Improving a nanobody against UPF0102 protein AF333_09925

The target is UPF0102 protein AF333_09925 from Aneurinibacillus: MTPPRKTNKQKGEDGELFACRYLEEKGYQLERRNFRTRTGEIDLIMRDGDWLVFIEVKMRTSDMYGHGSEAITAAKQRTIHRTALEYLLQYYGGSTVHSFRFDVIVVTVAASYSEPEIMHILHAF

The starting nanobody, numbered sequentially rather than by an antibody scheme, is: QLQLVESGGGLVQAGGSMRLSCAASRNIDDYLVGWHRQAPGKQRELVAKIVGGLTNYADSVKGRFTISRDNTKNTVYLQMNSLKVEDTAVYYCAALELPSAPDYWGQGTQVTVSS

Predicted starting complex, target first:
Amino acid sequence: MTPPRKTNKQKGEDGELFACRYLEEKGYQLERRNFRTRTGEIDLIMRDGDWLVFIEVKMRTSDMYGHGSEAITAAKQRTIHRTALEYLLQYYGGSTVHSFRFDVIVVTVAASYSEPEIMHILHAF
Amino acid sequence: QLQLVESGGGLVQAGGSMRLSCAASRNIDDYLVGWHRQAPGKQRELVAKIVGGLTNYADSVKGRFTISRDNTKNTVYLQMNSLKVEDTAVYYCAALELPSAPDYWGQGTQVTVSS
């Protein structure tokens, strides 16, 4: 009997958890997962020392088309930036401006059960 | 560069109301815009902030002040009700755009609440 096929939502959640653990092993501290407003959503929000890091996680399988080099569209970038401002208002409204960064994590999985590969692009957008 | 111009300040009696305006030189949909104030001899403090449909207020003004935005006029408002003498300050409008834009600040407008 083969295991049940994961949905696209379940695959995305697995990739976000893997990226989160990868970054935690590098000393990042999780603040929030899956922050969502009417504007949009942010996959991971983490601290890297004094930096507040907003992270987009992209999932890829091994393929000829879906390299981790795929850029985030300008529209998606604006949506993420606006959503990050909403986060700052909710959780940092009484604080001074912090160092902010927008990163991309590309999680590439093989068809086998081998561990995913990570590409971490700092200051991606 | 984004320019911010505050208006609407002046003298008002305690218990009164006043509305401040912050006019922006361009569209502000993608900015976190806020009101700050600085009373004589005090540090500047946050009063209220707005982005999208979300707002945040300092505890000292909750229930009395309302921040709002009219994007057709590129303007952010601060409606101040039930004013107290301790609300006397210079009020500044400020805006933040991520990721790389610096903070933008207006020149300020004086609010004086008399007893």

Every structure and binding outcome described here is computed, not measured.

The first variant carries G53E in CDR2, where the nanobody's glycine only grazes target E86. It is predicted to bind about as well as the parent sequence, the best design so far. The glutamate forms a salt bridge with target R38, but the cost of desolvating the charges may offset that gain. G53 stays.

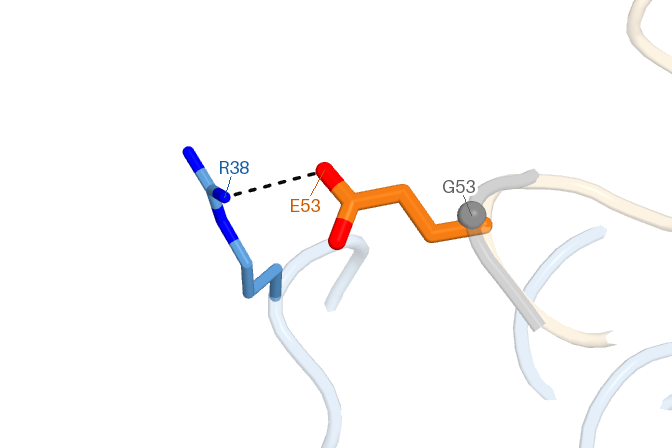
G53E beside target R38, with the old residue in gray, the new side chain in orange and target residues in blue. These views use one predicted model apiece and draw its polar contacts as dashes; a bond that most other predictions lack is treated as absent in the text.

L54I changes a CDR2 leucine that rests against target E86. Predicted binding is essentially unchanged. Isoleucine keeps that contact and also reaches target L89, suggesting that either aliphatic shape fits. The parent sequence keeps leucine.

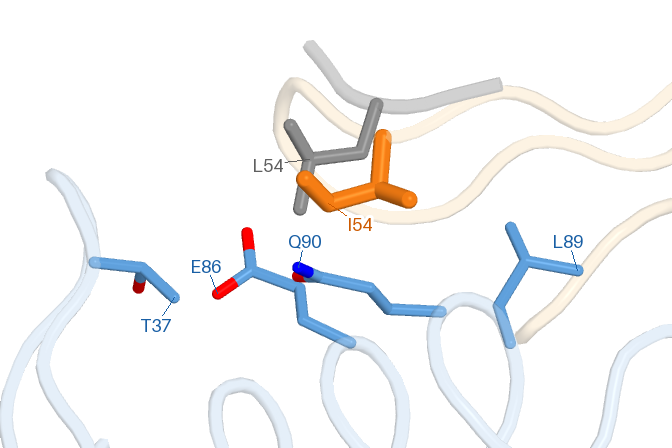
L54I with target T37, E86, L89 and Q90.

Also in CDR2, N56M replaces an asparagine that lies against target L89. The mutation is computed to be unfavorable and is dropped. No reliable bound arrangement emerges, so it is only a guess that the site prefers a short polar side chain.

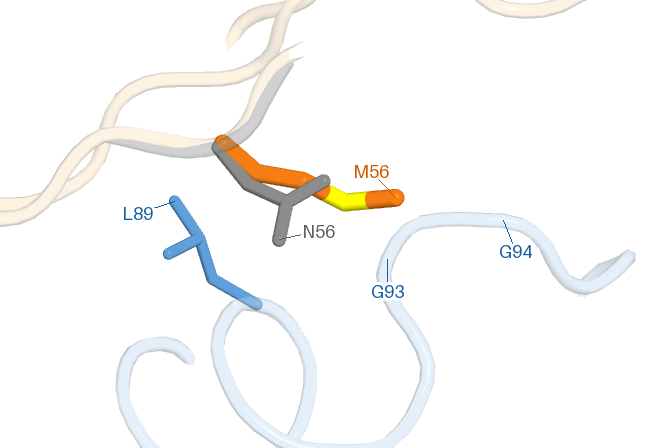
N56M laid onto the parent's pose, near target L89, G93 and G94.

In CDR3, P99S removes a proline that packs against target H81 and F102. This variant is predicted to bind worse, and its placement on the target is uncertain. Proline probably supplies both a stiff loop and a nonpolar surface for the aromatic rings, so it is retained.

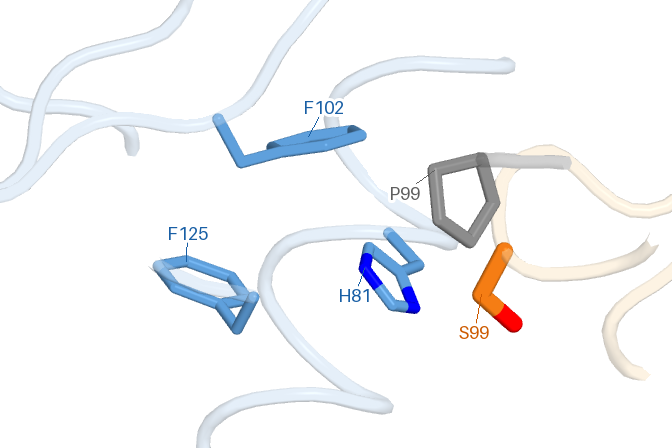
P99S with target H81, F102 and F125.

K49E reverses the charge of a CDR2 lysine in contact with target L89. The computed effect is unfavorable, and K49 remains. Without a dependable model of the complex the cause is unclear, though glutamate's shorter hydrocarbon stem may cover the leucine less well.

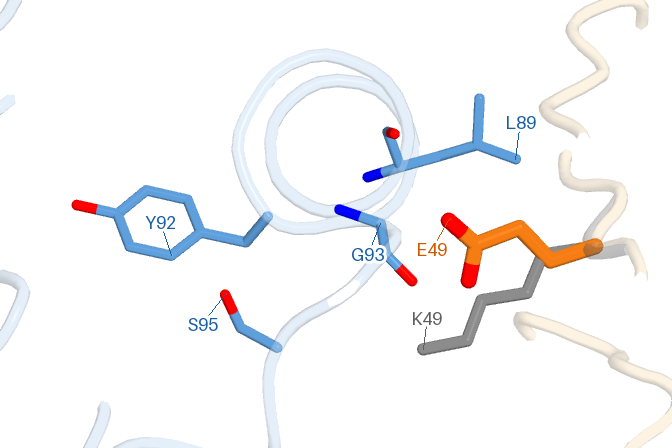
K49E superimposed on the parent's pose, with target L89, Y92, G93 and S95.

V51K alters a CDR2 valine nestled among target L85, E86 and L89. The variant is predicted to bind worse and is set aside. Its binding geometry is unresolved. Although lysine could in principle pair with E86, a long charged side chain probably fits poorly between the leucines.

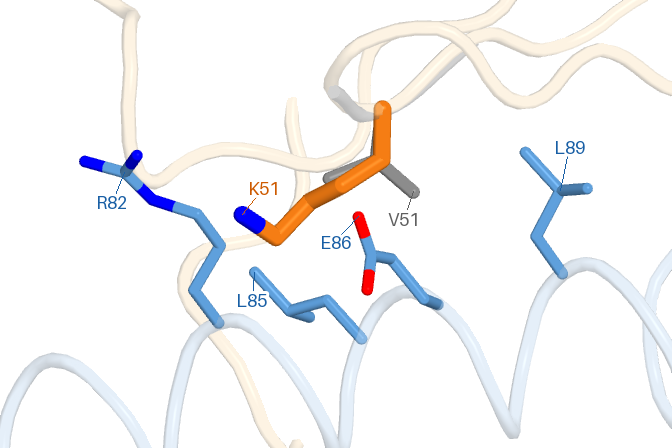
V51K placed on the parent's pose, among target R82, L85, E86 and L89.

L54R returns to the nanobody leucine that touches target E86. Arginine here is computed to be unfavorable, so leucine stays. The prediction yields no trustworthy pose. Since isoleucine is tolerated, a compact nonpolar shape may matter more than an opposite charge near E86.

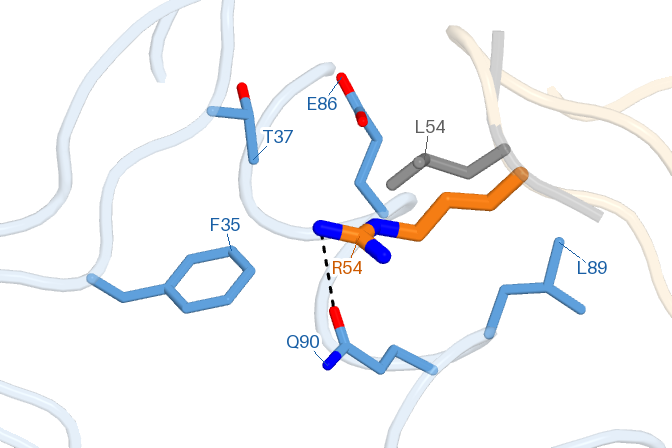
L54R with target F35, T37, E86, L89 and Q90.

In CDR1, D30R replaces an aspartate that forms a salt bridge with target R82. The resulting nanobody is predicted to bind worse and is not carried forward. It cannot be placed with confidence, but repulsion from target R78 and R82 is a plausible cause.

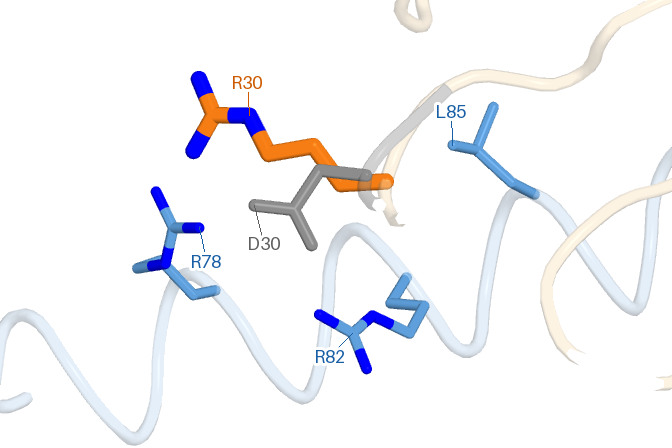
D30R overlaid on the parent's pose, near target R78, R82 and L85.

D103E lengthens a CDR3 aspartate that just brushes target V97. This change is computed to be favorable. The glutamate hydrogen-bonds to target T96, probably because the extra methylene brings its carboxylate within reach. D103E joins the parent sequence.

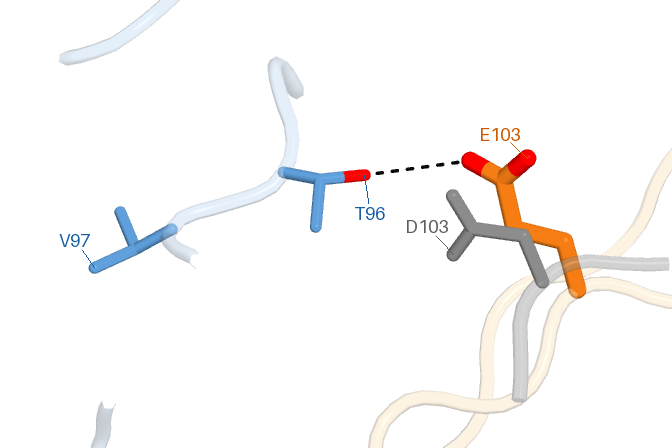
D103E beside target T96 and V97.

Next, L96F puts an aromatic ring in place of a CDR3 leucine that contacts target L85. The variant is predicted to bind better and becomes the parent sequence. Phenylalanine keeps the L85 contact and extends to target F100, while nanobody L32 picks up target G94. The larger ring seems to cover this hydrophobic patch more fully.

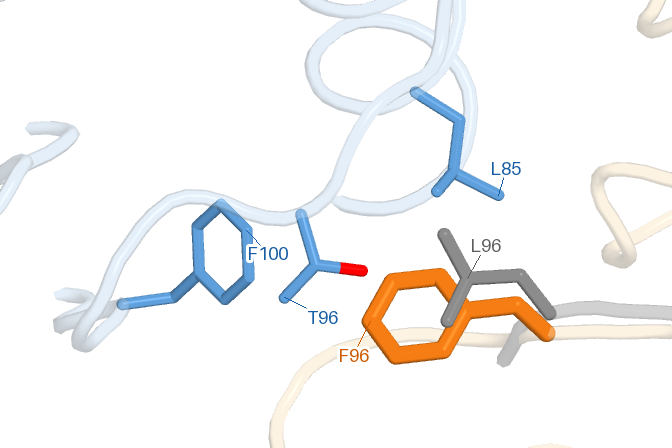
L96F with target L85, T96 and F100.

N56L revisits the CDR2 asparagine lying against target L89. Binding is predicted to be far worse, and the mutation is rejected. Leucine touches target L89 and G93, and nanobody A101 meets target F100. However, nanobody D30 loses the salt bridge it now makes with target R78, and nanobody L32 parts from target G94. Together with N56M, this suggests that a bulkier nonpolar residue here disturbs how the whole nanobody sits, even when it adds local contact.

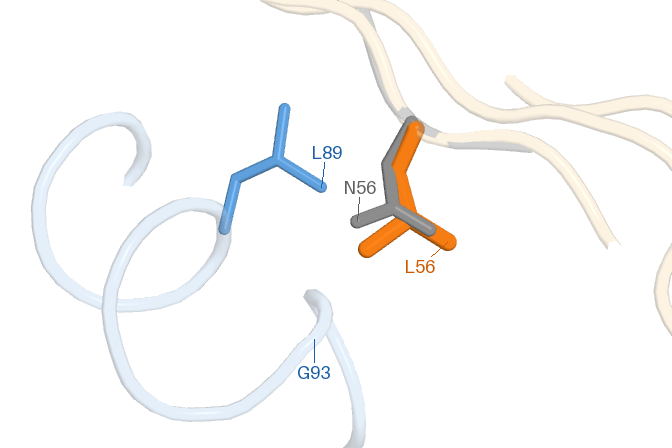
N56L beside target L89 and G93.

D29G strips the side chain from a CDR1 aspartate in marginal contact with target R82. The substitution is computed to be unfavorable. Glycine makes a backbone hydrogen bond to R82, so the contacts do not explain the result. A floppier loop or the loss of negative charge near the target's arginines may be responsible. D29 is kept.

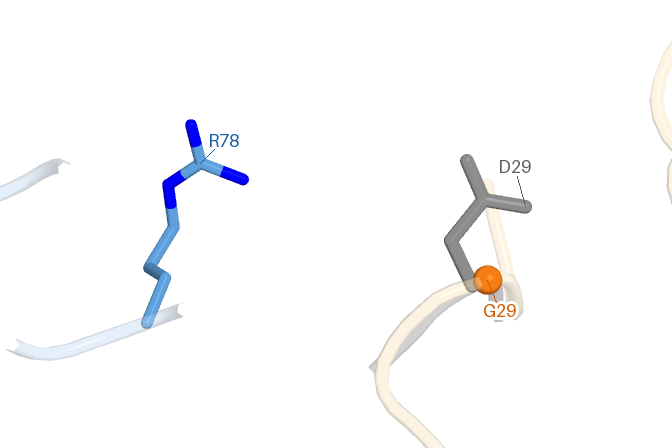
D29G near target R78.

L32M changes a CDR1 leucine that currently touches target L85 and G94. With methionine, the nanobody is predicted to bind better. The new side chain holds those contacts and adds target L89, perhaps because an unbranched, flexible chain follows the helix surface more closely. The mutation is carried forward.

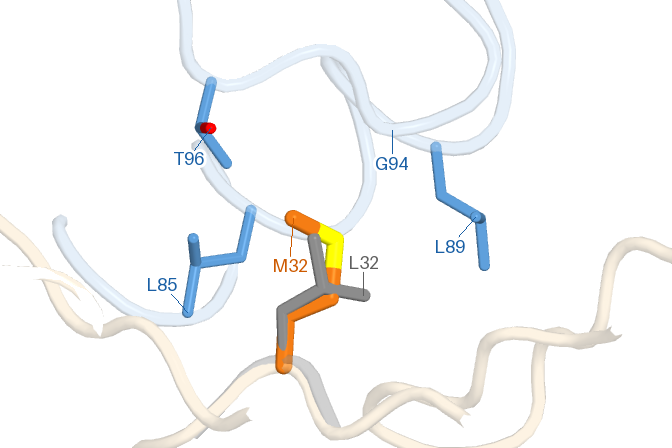
L32M with target L85, L89, G94 and T96.

G53E is now applied to the updated parent sequence, whose glycine still only skims target E86. The computed effect is neutral. The salt bridge to target R38 forms again, while nanobody K49 loses its packing against target L89. In neither background does this ion pair appear to give a net benefit, and glycine remains.

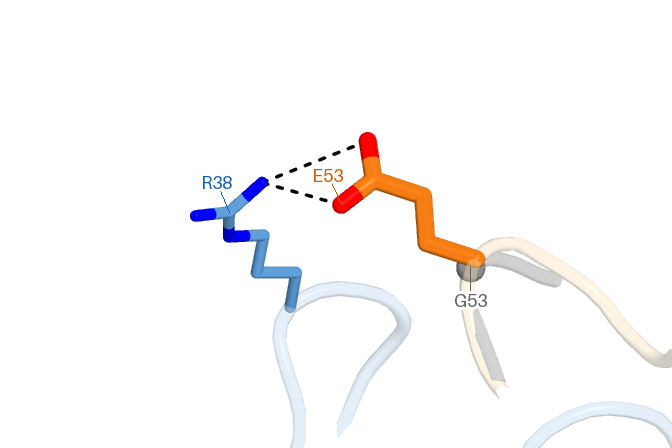
G53E beside target R38.

P102T replaces a CDR3 proline that has no persistent contact with the target. The mutation is computed to be favorable and enters the parent sequence. Threonine makes no lasting contact either, but other residues shift. Nanobody D29 gains a backbone hydrogen bond to target R82, nanobody D30 moves its packing from target R82 to R78, and nanobody L98 leaves target H81. The benefit is presumably indirect, perhaps through a change in the shape of CDR3.

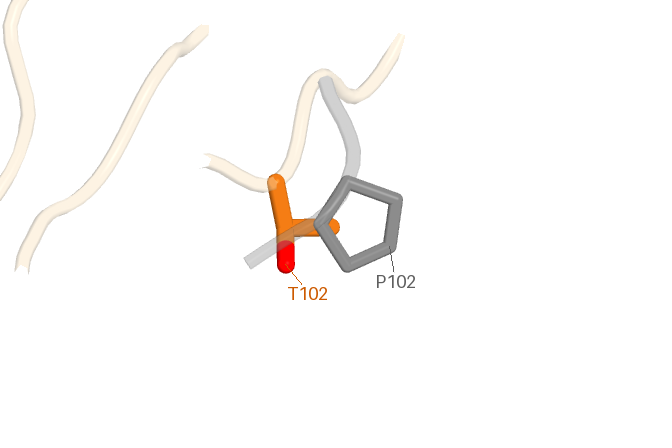
P102T, with no target residue close enough to be drawn.

F96Y adds a hydroxyl to the CDR3 ring that now sits against target L85, T96 and F100. The tyrosine variant is predicted to bind worse. It keeps only the L85 contact, suggesting that the polar tip is hard to accommodate and displaces the ring. Phenylalanine stays.

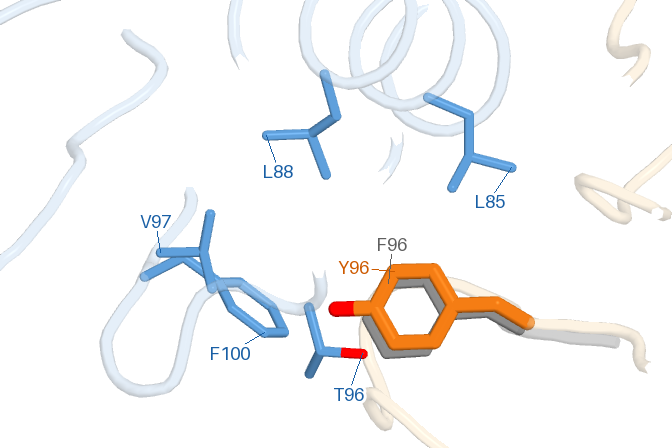
F96Y with target L85, L88, T96, V97 and F100.

D30N neutralizes the CDR1 aspartate that packs against target R78 and forms a salt bridge with it. Predicted binding is about the same, and the mutation is not adopted. Asparagine makes only glancing contact with target R78, R82 and L85. Read alongside D30R, this implies that avoiding a long positive side chain matters more than keeping the salt bridge.

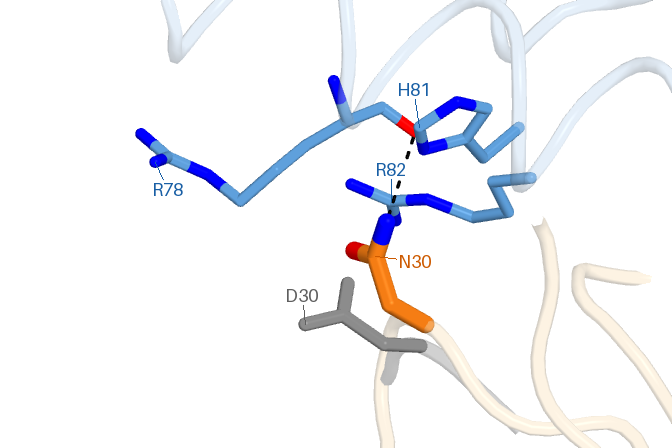
D30N with target R78, H81 and R82.

The best design overall is L32M+L96F+P102T+D103E. It is predicted to bind far better than the starting nanobody, and its interface is modelled with confidence.

Its sequence is: QLQLVESGGGLVQAGGSMRLSCAASRNIDDYMVGWHRQAPGKQRELVAKIVGGLTNYADSVKGRFTISRDNTKNTVYLQMNSLKVEDTAVYYCAAFELPSATEYWGQGTQVTVSS

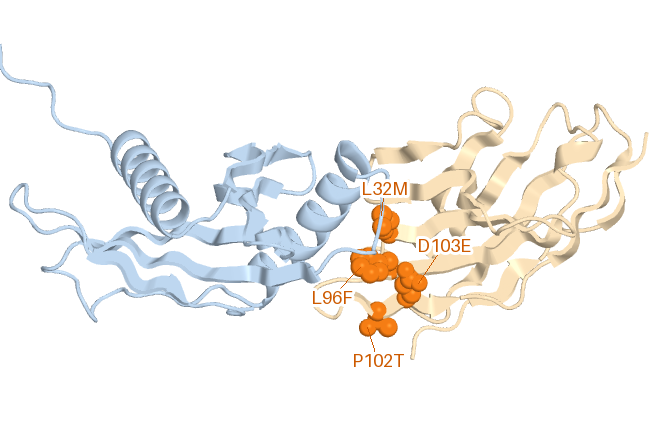
The final complex, with the target in pale blue, the nanobody in pale orange and the side chains that differ from the start as orange spheres.

The predictions favor a binder that covers the target's helical face around L85 and L89, and the nearby strand residues F100 and F102, with well-fitted nonpolar side chains. On the nanobody, that means a flexible methionine at 32, a compact valine at 51, phenylalanine at 96 and proline at 99. Nanobody L98 also lies in this core, against target A84, L85, F100 and F102, although no variant tests it.

Around the core, the predictions favor nanobody K49 and the small polar N56 beside target L89, leucine or isoleucine at 54 against target E86, and a glutamate at 103 long enough to reach target T96. Facing target R78 and R82, they favor aspartate at nanobody position 29 and accept aspartate or asparagine at 30. Threonine is preferred to proline at nanobody position 102, despite making no steady contact.

The nanobody changes they disfavor are positive side chains at 30, 51 or 54, glutamate at 49, leucine or methionine at 56, a hydroxyl on the ring at 96, glycine at 29 and serine at 99. On this target, better coverage of the hydrophobic patch is expected to help binding more than an added salt bridge at the edge.